# Redesigning an antibody against an NTP transferase domain-containing protein

The target is an NTP transferase domain-containing protein from Halobacteria: MCGGRGTRLGAPVEKPLVEVCGRPMLDHVVEALQQSRVETIYAVTSPHTPETRTRASNLELHCIDAPGDGYVSDLGYALDRVLRPVVTVVADLPLLLPDHVDAVVEAAEGGSLTVCVPVARKRSLGSSVDESLVFDYRGTPVCPAGLGVVGADSAQPDESATEHTDEATSEHTDDSDTDSTVYLTTDSRLALNVNRPTDIELAEGGCE

The starting antibody Fv, numbered sequentially along each chain, is: VH: EVQLQQSGAELVKPGASVKLSCTASGFKSKNNAIHWVKQRPEKGLEWIGRILIGSRDTKYDPKFQDKATITADTSSNTAYLQLSSLTSEDTAVYYCAGSVNASRFYWGQGTTLTVSS VL: DIQMTQSPASLSASVGETVTITCRASGNVYNALAWYQQKQGKSPQLLVYNANKLADGVPSRFSGSGSGTQYSLKINSLQPEDFGSYYCQHNYDPPSTFGGGTKLEIK

Folding the sequences together gives this model.
Amino acid sequence: MCGGRGTRLGAPVEKPLVEVCGRPMLDHVVEALQQSRVETIYAVTSPHTPETRTRASNLELHCIDAPGDGYVSDLGYALDRVLRPVVTVVADLPLLLPDHVDAVVEAAEGGSLTVCVPVARKRSLGSSVDESLVFDYRGTPVCPAGLGVVGADSAQPDESATEHTDEATSEHTDDSDTDSTVYLTTDSRLALNVNRPTDIELAEGGCE
Amino acid sequence: EVQLQQSGAELVKPGASVKLSCTASGFKSKNNAIHWVKQRPEKGLEWIGRILIGSRDTKYDPKFQDKATITADTSSNTAYLQLSSLTSEDTAVYYCAGSVNASRFYWGQGTTLTVSS
Amino acid sequence: DIQMTQSPASLSASVGETVTITCRASGNVYNALAWYQQKQGKSPQLLVYNANKLADGVPSRFSGSGSGTQYSLKINSLQPEDFGSYYCQHNYDPPSTFGGGTKLEIK
Repeated sequence: MCGGRGTRLGAPVEKPLVEVCGRPMLDHVVEALQQSRVETIYAVTSPHTPETRTRASNLELHCIDAPGDGYVSDLGYALDRVLRPVVTVVADLPLLLPDHVDAVVEAAEGGSLTVCVPVARKRSLGSSVDESLVFDYRGTPVCPAGLGVVGADSAQPDESATEHTDEATSEHTDDSDTDSTVYLTTDSRLALNVNRPTDIELAEGGCE
Repeated sequence: EVQLQQSGAELVKPGASVKLSCTASGFKSKNNAIHWVKQRPEKGLEWIGRILIGSRDTKYDPKFQDKATITADTSSNTAYLQLSSLTSEDTAVYYCAGSVNASRFYWGQGTTLTVSS
Repeated sequence: DIQMTQSPASLSASVGETVTITCRASGNVYNALAWYQQKQGKSPQLLVYNANKLADGVPSRFSGSGSGTQYSLKINSLQPEDFGSYYCQHNYDPPSTFGGGTKLEIK
């Protein structure tokens, strides 16, 4: 998902193209996917990110040009155009490893899965936390890492969609027994989404 | 195992056109591209252009924009290089190279083109 | 368009020596850089991709390094089969240009 404008970073470039360790974040995430077991990589872009669209094309990705109607709407648009199960990953995880991708594919076993990190873990690392994404999991505040699987049996990407949904979509989630499973991790690389300038400094310490 | 098979050697007259082919096999991904490269003995390797097989999107080096046309048949995973208005400067070995997600390149065996009267 | 400047253009070395070939890009190629070996009369063969990743089956005496605009291929403990031509290529943004090549001759 590559639709971010980079407003919170104050950068002169689109968020997926913000550099970490001398390379755009998009390039880091794509490299991890290229070295994983996934076979086809799609880039979901919007009219707000034309430079990212160009970079994705030069990376030889299958581009899905979403309407730019918000993250949840654009994710739904993309999911209607790809075969499931499918791995979903945000472009702001520059420390993503191929082993992370392979592990979630294996753990999902064709079903839906959302990787989550305890809020306490993100705070102990100094990583930023988006409070709007925080929810309770078995008594522990957690937030989605931005990595998951949408399974073939999912009627709606609903519980995982609260991480990125805002308004229109969650009302029908309760009649499905195919909700996404939470995959809880304390992995420091999956705890670091780059949303603010201080996140860049933390990420650069992990490139080694 | 990834392999690229190129069409055989061509002997053509100046002013003619020729169409070279390159068929890729063994790619696991649908994200593949075929790149075309020219090699003259004194000039080294020159990138001509590439095509994304699935979308047929093309890019060219400006030097070849008016000389070369790259097309593809997605069902056979085959790319074509058409060279027009041939001159002696077009005498070279032409390679195709396949890539997946812009990472690794796999080369064909090359096709020798000789332009001679 | 990004141009690749490769040096040296030719190099003579003895078996067992270590050699380094360099490429400079006219703009950042973000590690989207490959190194190839070409024997006379044969296709190029991939040695290194993504600046520092060794291709399958390539001996560990080959290594790539660099970032930004400066990249190098190092060959440790040169073997007789290492003679030939070497090229760098970027694949960041089209056109995906090559360096001018380095002819390695074994003394």

All structures and binding outcomes here are computational predictions from a model, not measurements.

1. The first mutant is light-chain Y30->G, made in the starting design, which serves as the reference until something improves on it. This CDR-L1 tyrosine hydrogen-bonds to the target's E19 and lies against E19, G22, R23 and P24. By the model, the mutant is about as likely to bind as the reference, so the tyrosine stays. Glycine holds on to none of that loop, while light-chain N91 gains a hydrogen bond to target E60. Either the new bond offsets the loss, or the ring contributes less than its contacts suggest.

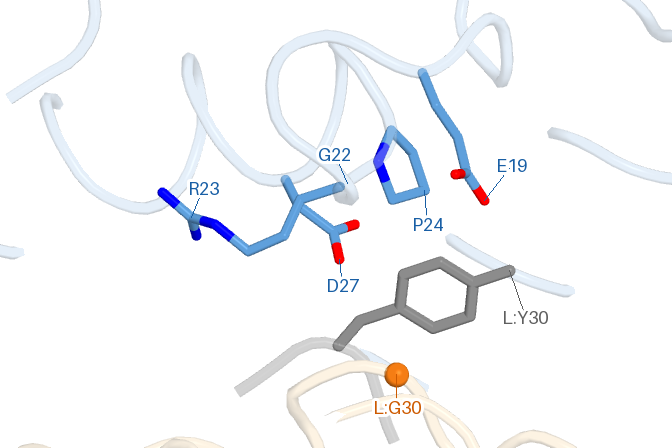
Light-chain Y30->G beside target E19, G22, R23 and P24, with the old side chain in gray, the new one in orange and target residues in blue. Throughout, dashed lines are the polar contacts of just the one model drawn; the text follows the consensus of the predictions, so the two can differ.

2. Heavy-chain K30->T replaces a CDR-H1 lysine that only grazes the target's T40 and H62. The model finds this mutant more likely to bind, and it becomes the reference. The threonine has no lasting contact of its own, but nearby heavy-chain K28 gains a salt bridge to target E39. Heavy-chain N101 stops resting against target Q34, as does light-chain Y30 against E19. The benefit may be indirect, with a short, branched side chain helping the loop settle.

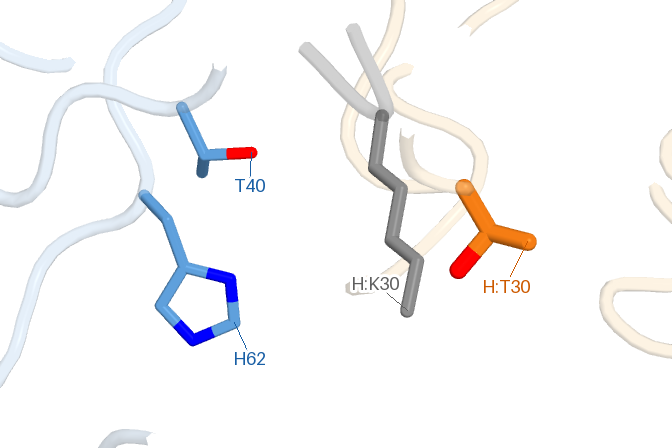
Heavy-chain K30->T near target T40 and H62.

3. In CDR-H3, heavy-chain R104->Y changes an arginine that hydrogen-bonds to the backbone of target Q34. The modelled chance of binding hardly moves, and the reference is kept. The tyrosine does not engage the target, and the antibody shifts its pose. Heavy-chain N32 takes over from N31 against target H62, and heavy-chain N101 returns to Q34. Meanwhile heavy-chain K28 loses its salt bridge, and heavy-chain D57 its hydrogen bond to target S57. These gains and losses may simply cancel.

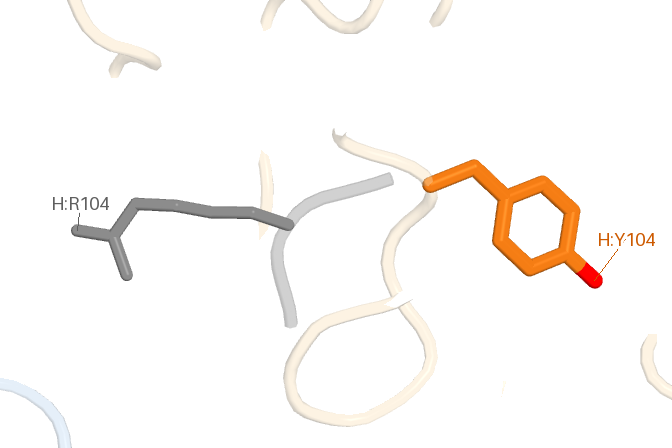
Heavy-chain R104->Y, with the old binder laid onto the new pose and no target residue close enough to draw.

4. Light-chain D93->Y swaps out a CDR-L3 aspartate that hydrogen-bonds to the target's N58. This mutant is no more or less likely to bind, by the model, and is set aside. The tyrosine just brushes N58. Across the interface, heavy-chain S29 and T30 gain hydrogen bonds to target E39, T40 and H62, while the K28 salt bridge and some packing by heavy-chain N31 and N101 disappear. The aspartate's bond looks dispensable, although the rearrangement could mask its value.

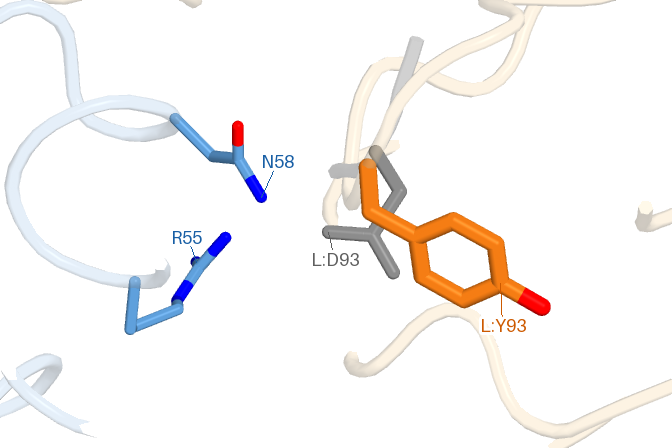
Light-chain D93->Y near target R55 and N58.

5. Heavy-chain V100->R alters a CDR-H3 valine that has only a marginal contact with target E39. The model rates the two designs about equally likely to bind, so the valine remains. The arginine lies along E39, hydrogen-bonds to its backbone and forms a salt bridge with its side chain. Yet heavy-chain K28 loses its own salt bridge to that same glutamate. One positive partner has apparently displaced another, with little net gain.

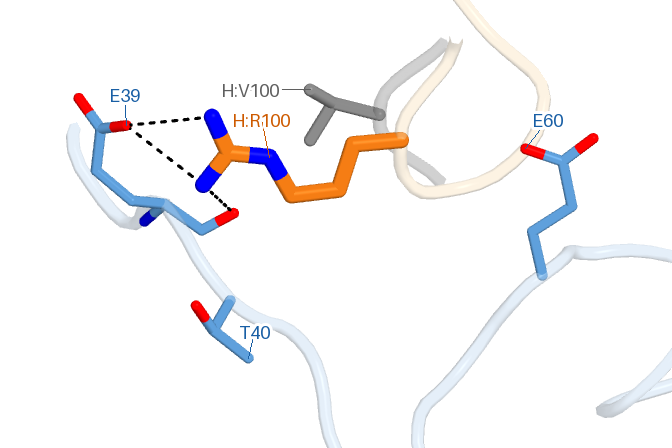
Heavy-chain V100->R near target E39, T40 and E60.

6. Next door is heavy-chain N101->I. The asparagine sits against the target's I41 and L61, and its backbone hydrogen-bonds to Q34. By the model, the isoleucine version is more likely to bind, and it takes over as the reference. Isoleucine nestles against Q34, I41 and L61, and its backbone now bonds to E60. A nonpolar side chain probably suits these hydrophobic neighbours better than an amide, which must give up water to sit there. Heavy-chain S29 also gains a hydrogen bond to the backbone of target E39, and heavy-chain T30 bonds to H62. The improvement comes despite the heavy chain losing K28's salt bridge, N31's packing against target H62 and H35's bond to E60.

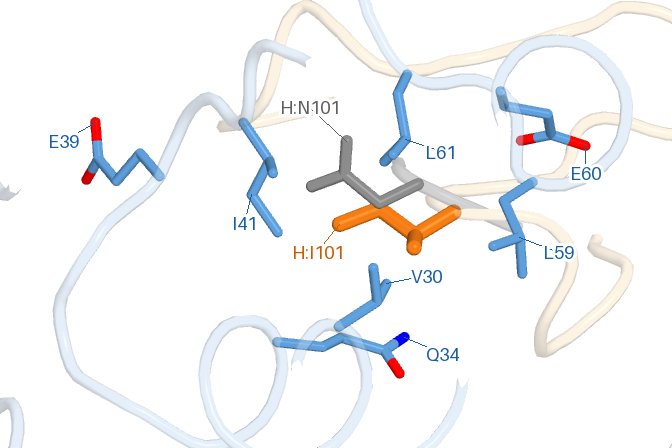
Heavy-chain N101->I among target Q34, I41, E60 and L61.

7. Light-chain K53->R exchanges one positive residue for another in CDR-L2, where the lysine forms a salt bridge with target E31. The result is less likely to bind, according to the model, and the lysine is retained. Arginine makes the same salt bridge, so the contacts do not explain the drop. Its broader tip may fit less comfortably beside the target's helix.

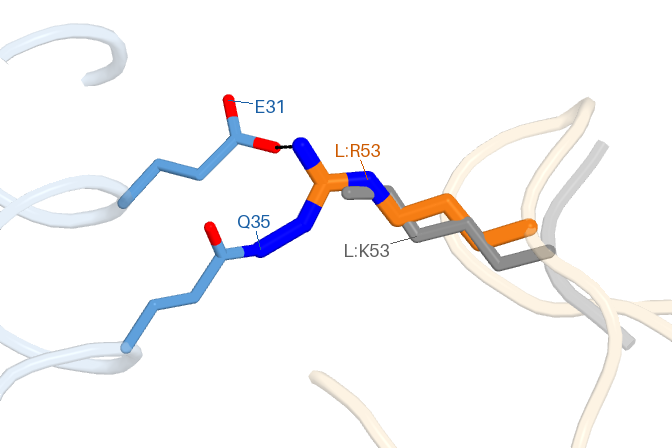
Light-chain K53->R near target E31 and Q35.

8. In CDR-H2, heavy-chain D57->T replaces an aspartate that now only skims the target's S57. The model's likelihood of binding falls, and the replacement is dropped. Threonine makes no persistent contact with the target. So little is lost at the interface that the cause is unclear, though the aspartate might help through its charge or by supporting its own loop.

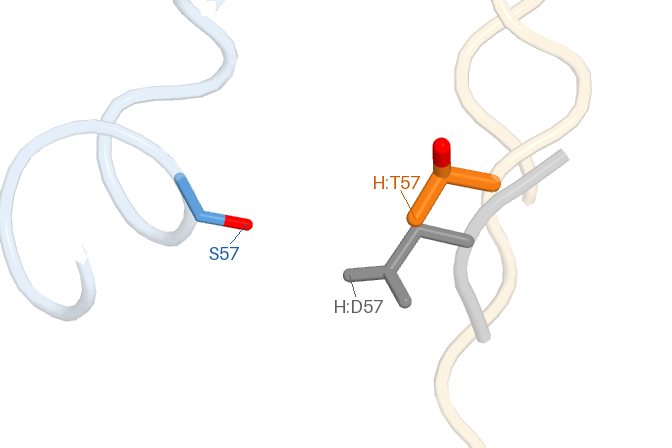
Heavy-chain D57->T near target S57.

9. Heavy-chain S29->A removes a CDR-H1 hydroxyl that hydrogen-bonds to the backbone of target E39. Compared with the reference, this mutant is less likely to bind in the model, so serine stays. Alanine still rests against E39 but has no side-chain group that can bond to it. With the two residues so close in size, the missing hydrogen bond is the likeliest cause.

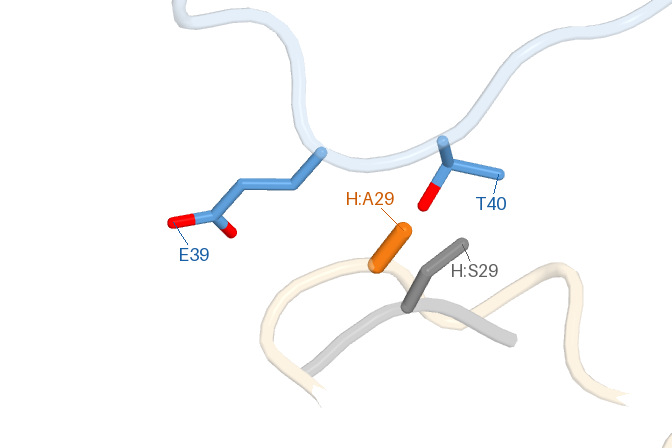
Heavy-chain S29->A beside target E39 and T40.

10. Light-chain Y92->Q changes a CDR-L3 tyrosine that leans on the target's R55 and also hydrogen-bonds to it through the backbone. By the model, the mutant is less likely to bind, and it goes no further. Glutamine preserves the backbone bond and adds a side-chain bond to R55, while heavy-chain T30 gains a backbone bond to target E39. What disappears is the packing against R55. An aromatic ring makes a good surface for an arginine to lie on, and that seems to be worth more here than extra hydrogen bonds.

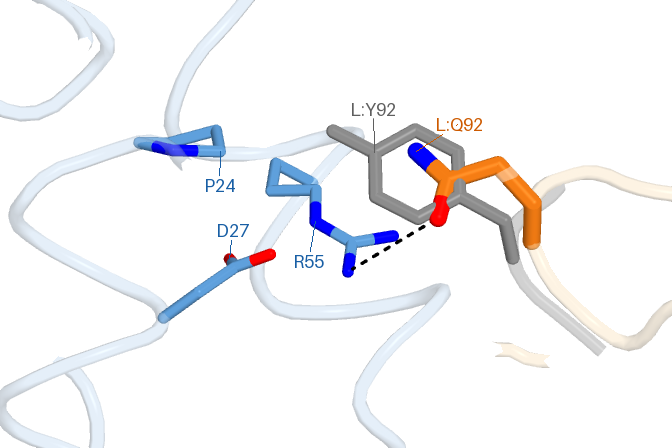
Light-chain Y92->Q near target P24, D27 and R55.

11. Heavy-chain R104->M revisits a CDR-H3 arginine that, in the current reference, no longer has a consistent target contact. This mutant comes out of the model more likely to bind and is adopted as the reference. Methionine does not engage the target either. Instead, light-chain N31 meets target R23, light-chain N50 hydrogen-bonds to E31, and light-chain Y92 reaches P24. Heavy-chain A102 loses its packing against target L59 and E60, and light-chain Y30 its bond to E19. The effect looks indirect, perhaps a change in how CDR-H3 seats the light chain. Losing the charge may not be the whole story, since tyrosine brought no gain here in an earlier reference.

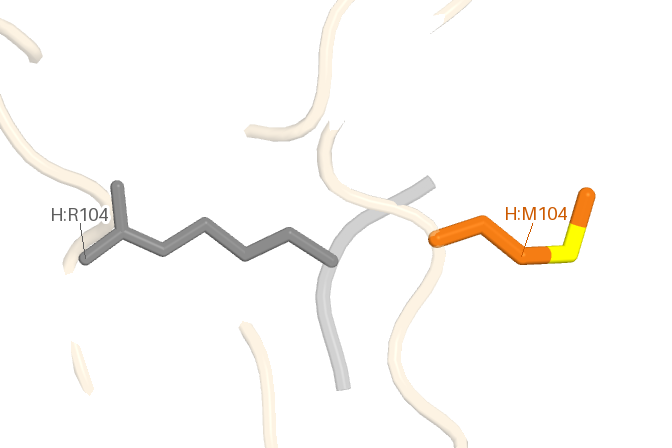
Heavy-chain R104->M, with no target residue close enough to draw.

12. Heavy-chain K28->T shortens a CDR-H1 lysine that by now is only loosely in touch with target E39. The model leaves the chance of binding essentially unchanged, and the reference stands. Threonine keeps no hold on the target. The lysine's salt bridge had already gone when heavy-chain I101 arrived, so there was probably little left to lose.

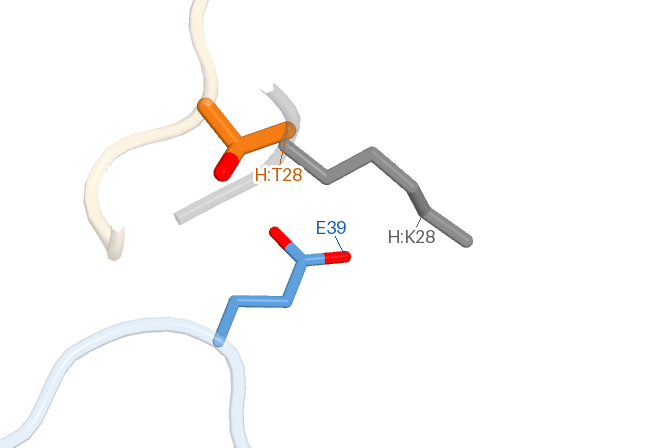
Heavy-chain K28->T near target E39.

13. Heavy-chain I101->E replaces the CDR-H3 isoleucine, which in this reference rests against target Q34 and hydrogen-bonds to E60 through its backbone. By the model, the mutant is far less likely to bind, and isoleucine is kept. Glutamate still touches Q34, but the backbone bond to E60 is gone. Heavy-chain N31 also loses its bond to the E60 backbone, while gaining contact with target H62. A negative charge is probably costly beside the target's hydrophobic I41 and L61 and its acidic E60. That fits the order seen at this position: nonpolar isoleucine, then polar asparagine, then charged glutamate.

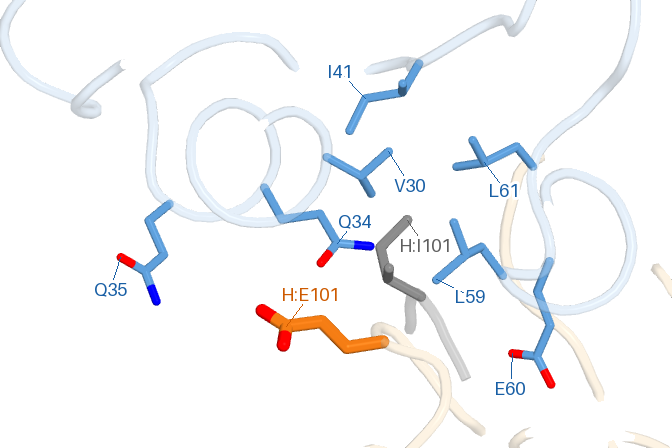
Heavy-chain I101->E among target Q34, I41, E60 and L61.

14. Light-chain Y49->V trims a framework tyrosine that makes glancing contact with target Q34 and Q35. The model judges this mutant roughly as likely to bind as the reference, which is retained. Valine falls short of the target. Heavy-chain V100 gains a backbone bond to target Q34, and light-chain Y30 regains its bond to E19, while light-chain N31 and N50 let go of R23 and E31. The exchange appears to be about even.

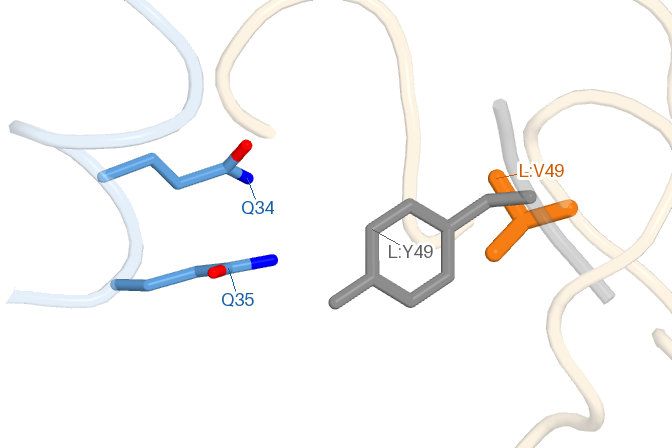
Light-chain Y49->V near target Q34 and Q35.

The best design carries heavy-chain K30->T + N101->I + R104->M. By the model, it is far more likely to bind than the starting antibody, and its interface is predicted with confidence.

Its sequence is: VH: EVQLQQSGAELVKPGASVKLSCTASGFKSTNNAIHWVKQRPEKGLEWIGRILIGSRDTKYDPKFQDKATITADTSSNTAYLQLSSLTSEDTAVYYCAGSVIASMFYWGQGTTLTVSS VL: DIQMTQSPASLSASVGETVTITCRASGNVYNALAWYQQKQGKSPQLLVYNANKLADGVPSRFSGSGSGTQYSLKINSLQPEDFGSYYCQHNYDPPSTFGGGTKLEIK

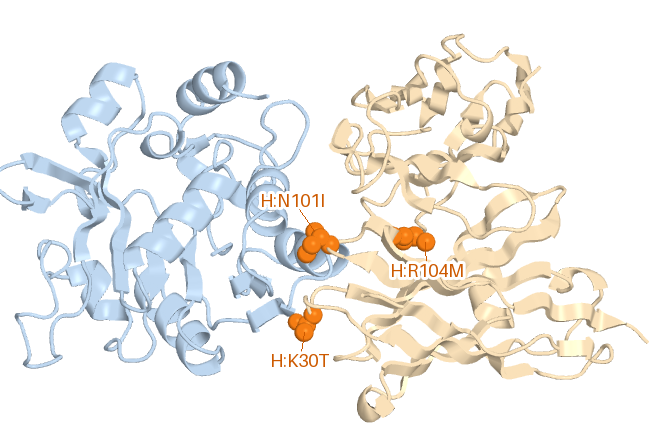
The final complex, with the target in pale blue, the binder in pale orange and side chains that differ from the start as orange spheres.

So what does this target want? The predictions favor a binder that surrounds target E60, here with hydrogen bonds from heavy-chain H35, S99 and the backbones of I101 and A102, and packing from heavy-chain A33 and L52. The clearest preference is for a hydrophobic side chain at heavy-chain 101, near target Q34, I41 and L61. Along target E39, T40, I41 and H62, the model favors small polar residues: serine at heavy-chain 29 and threonine at 30, alongside the unchanged N31. On the light chain, it prefers an aromatic ring at 92 against target R55 and lysine at 53 opposite E31. Methionine at heavy-chain 104 and aspartate at heavy-chain 57 are also favored, for reasons their own contacts do not reveal.

Above all, the predictions argue against a negative charge at heavy-chain 101. They also discourage removing the hydroxyl at heavy-chain 29, trading the ring at light-chain 92 for a hydrogen bond, or treating arginine as interchangeable with lysine at light-chain 53. Heavy-chain 28 and 100 and light-chain 30, 49 and 93 tolerate the replacements tried, but offering target E39 another positive partner brings no predicted benefit.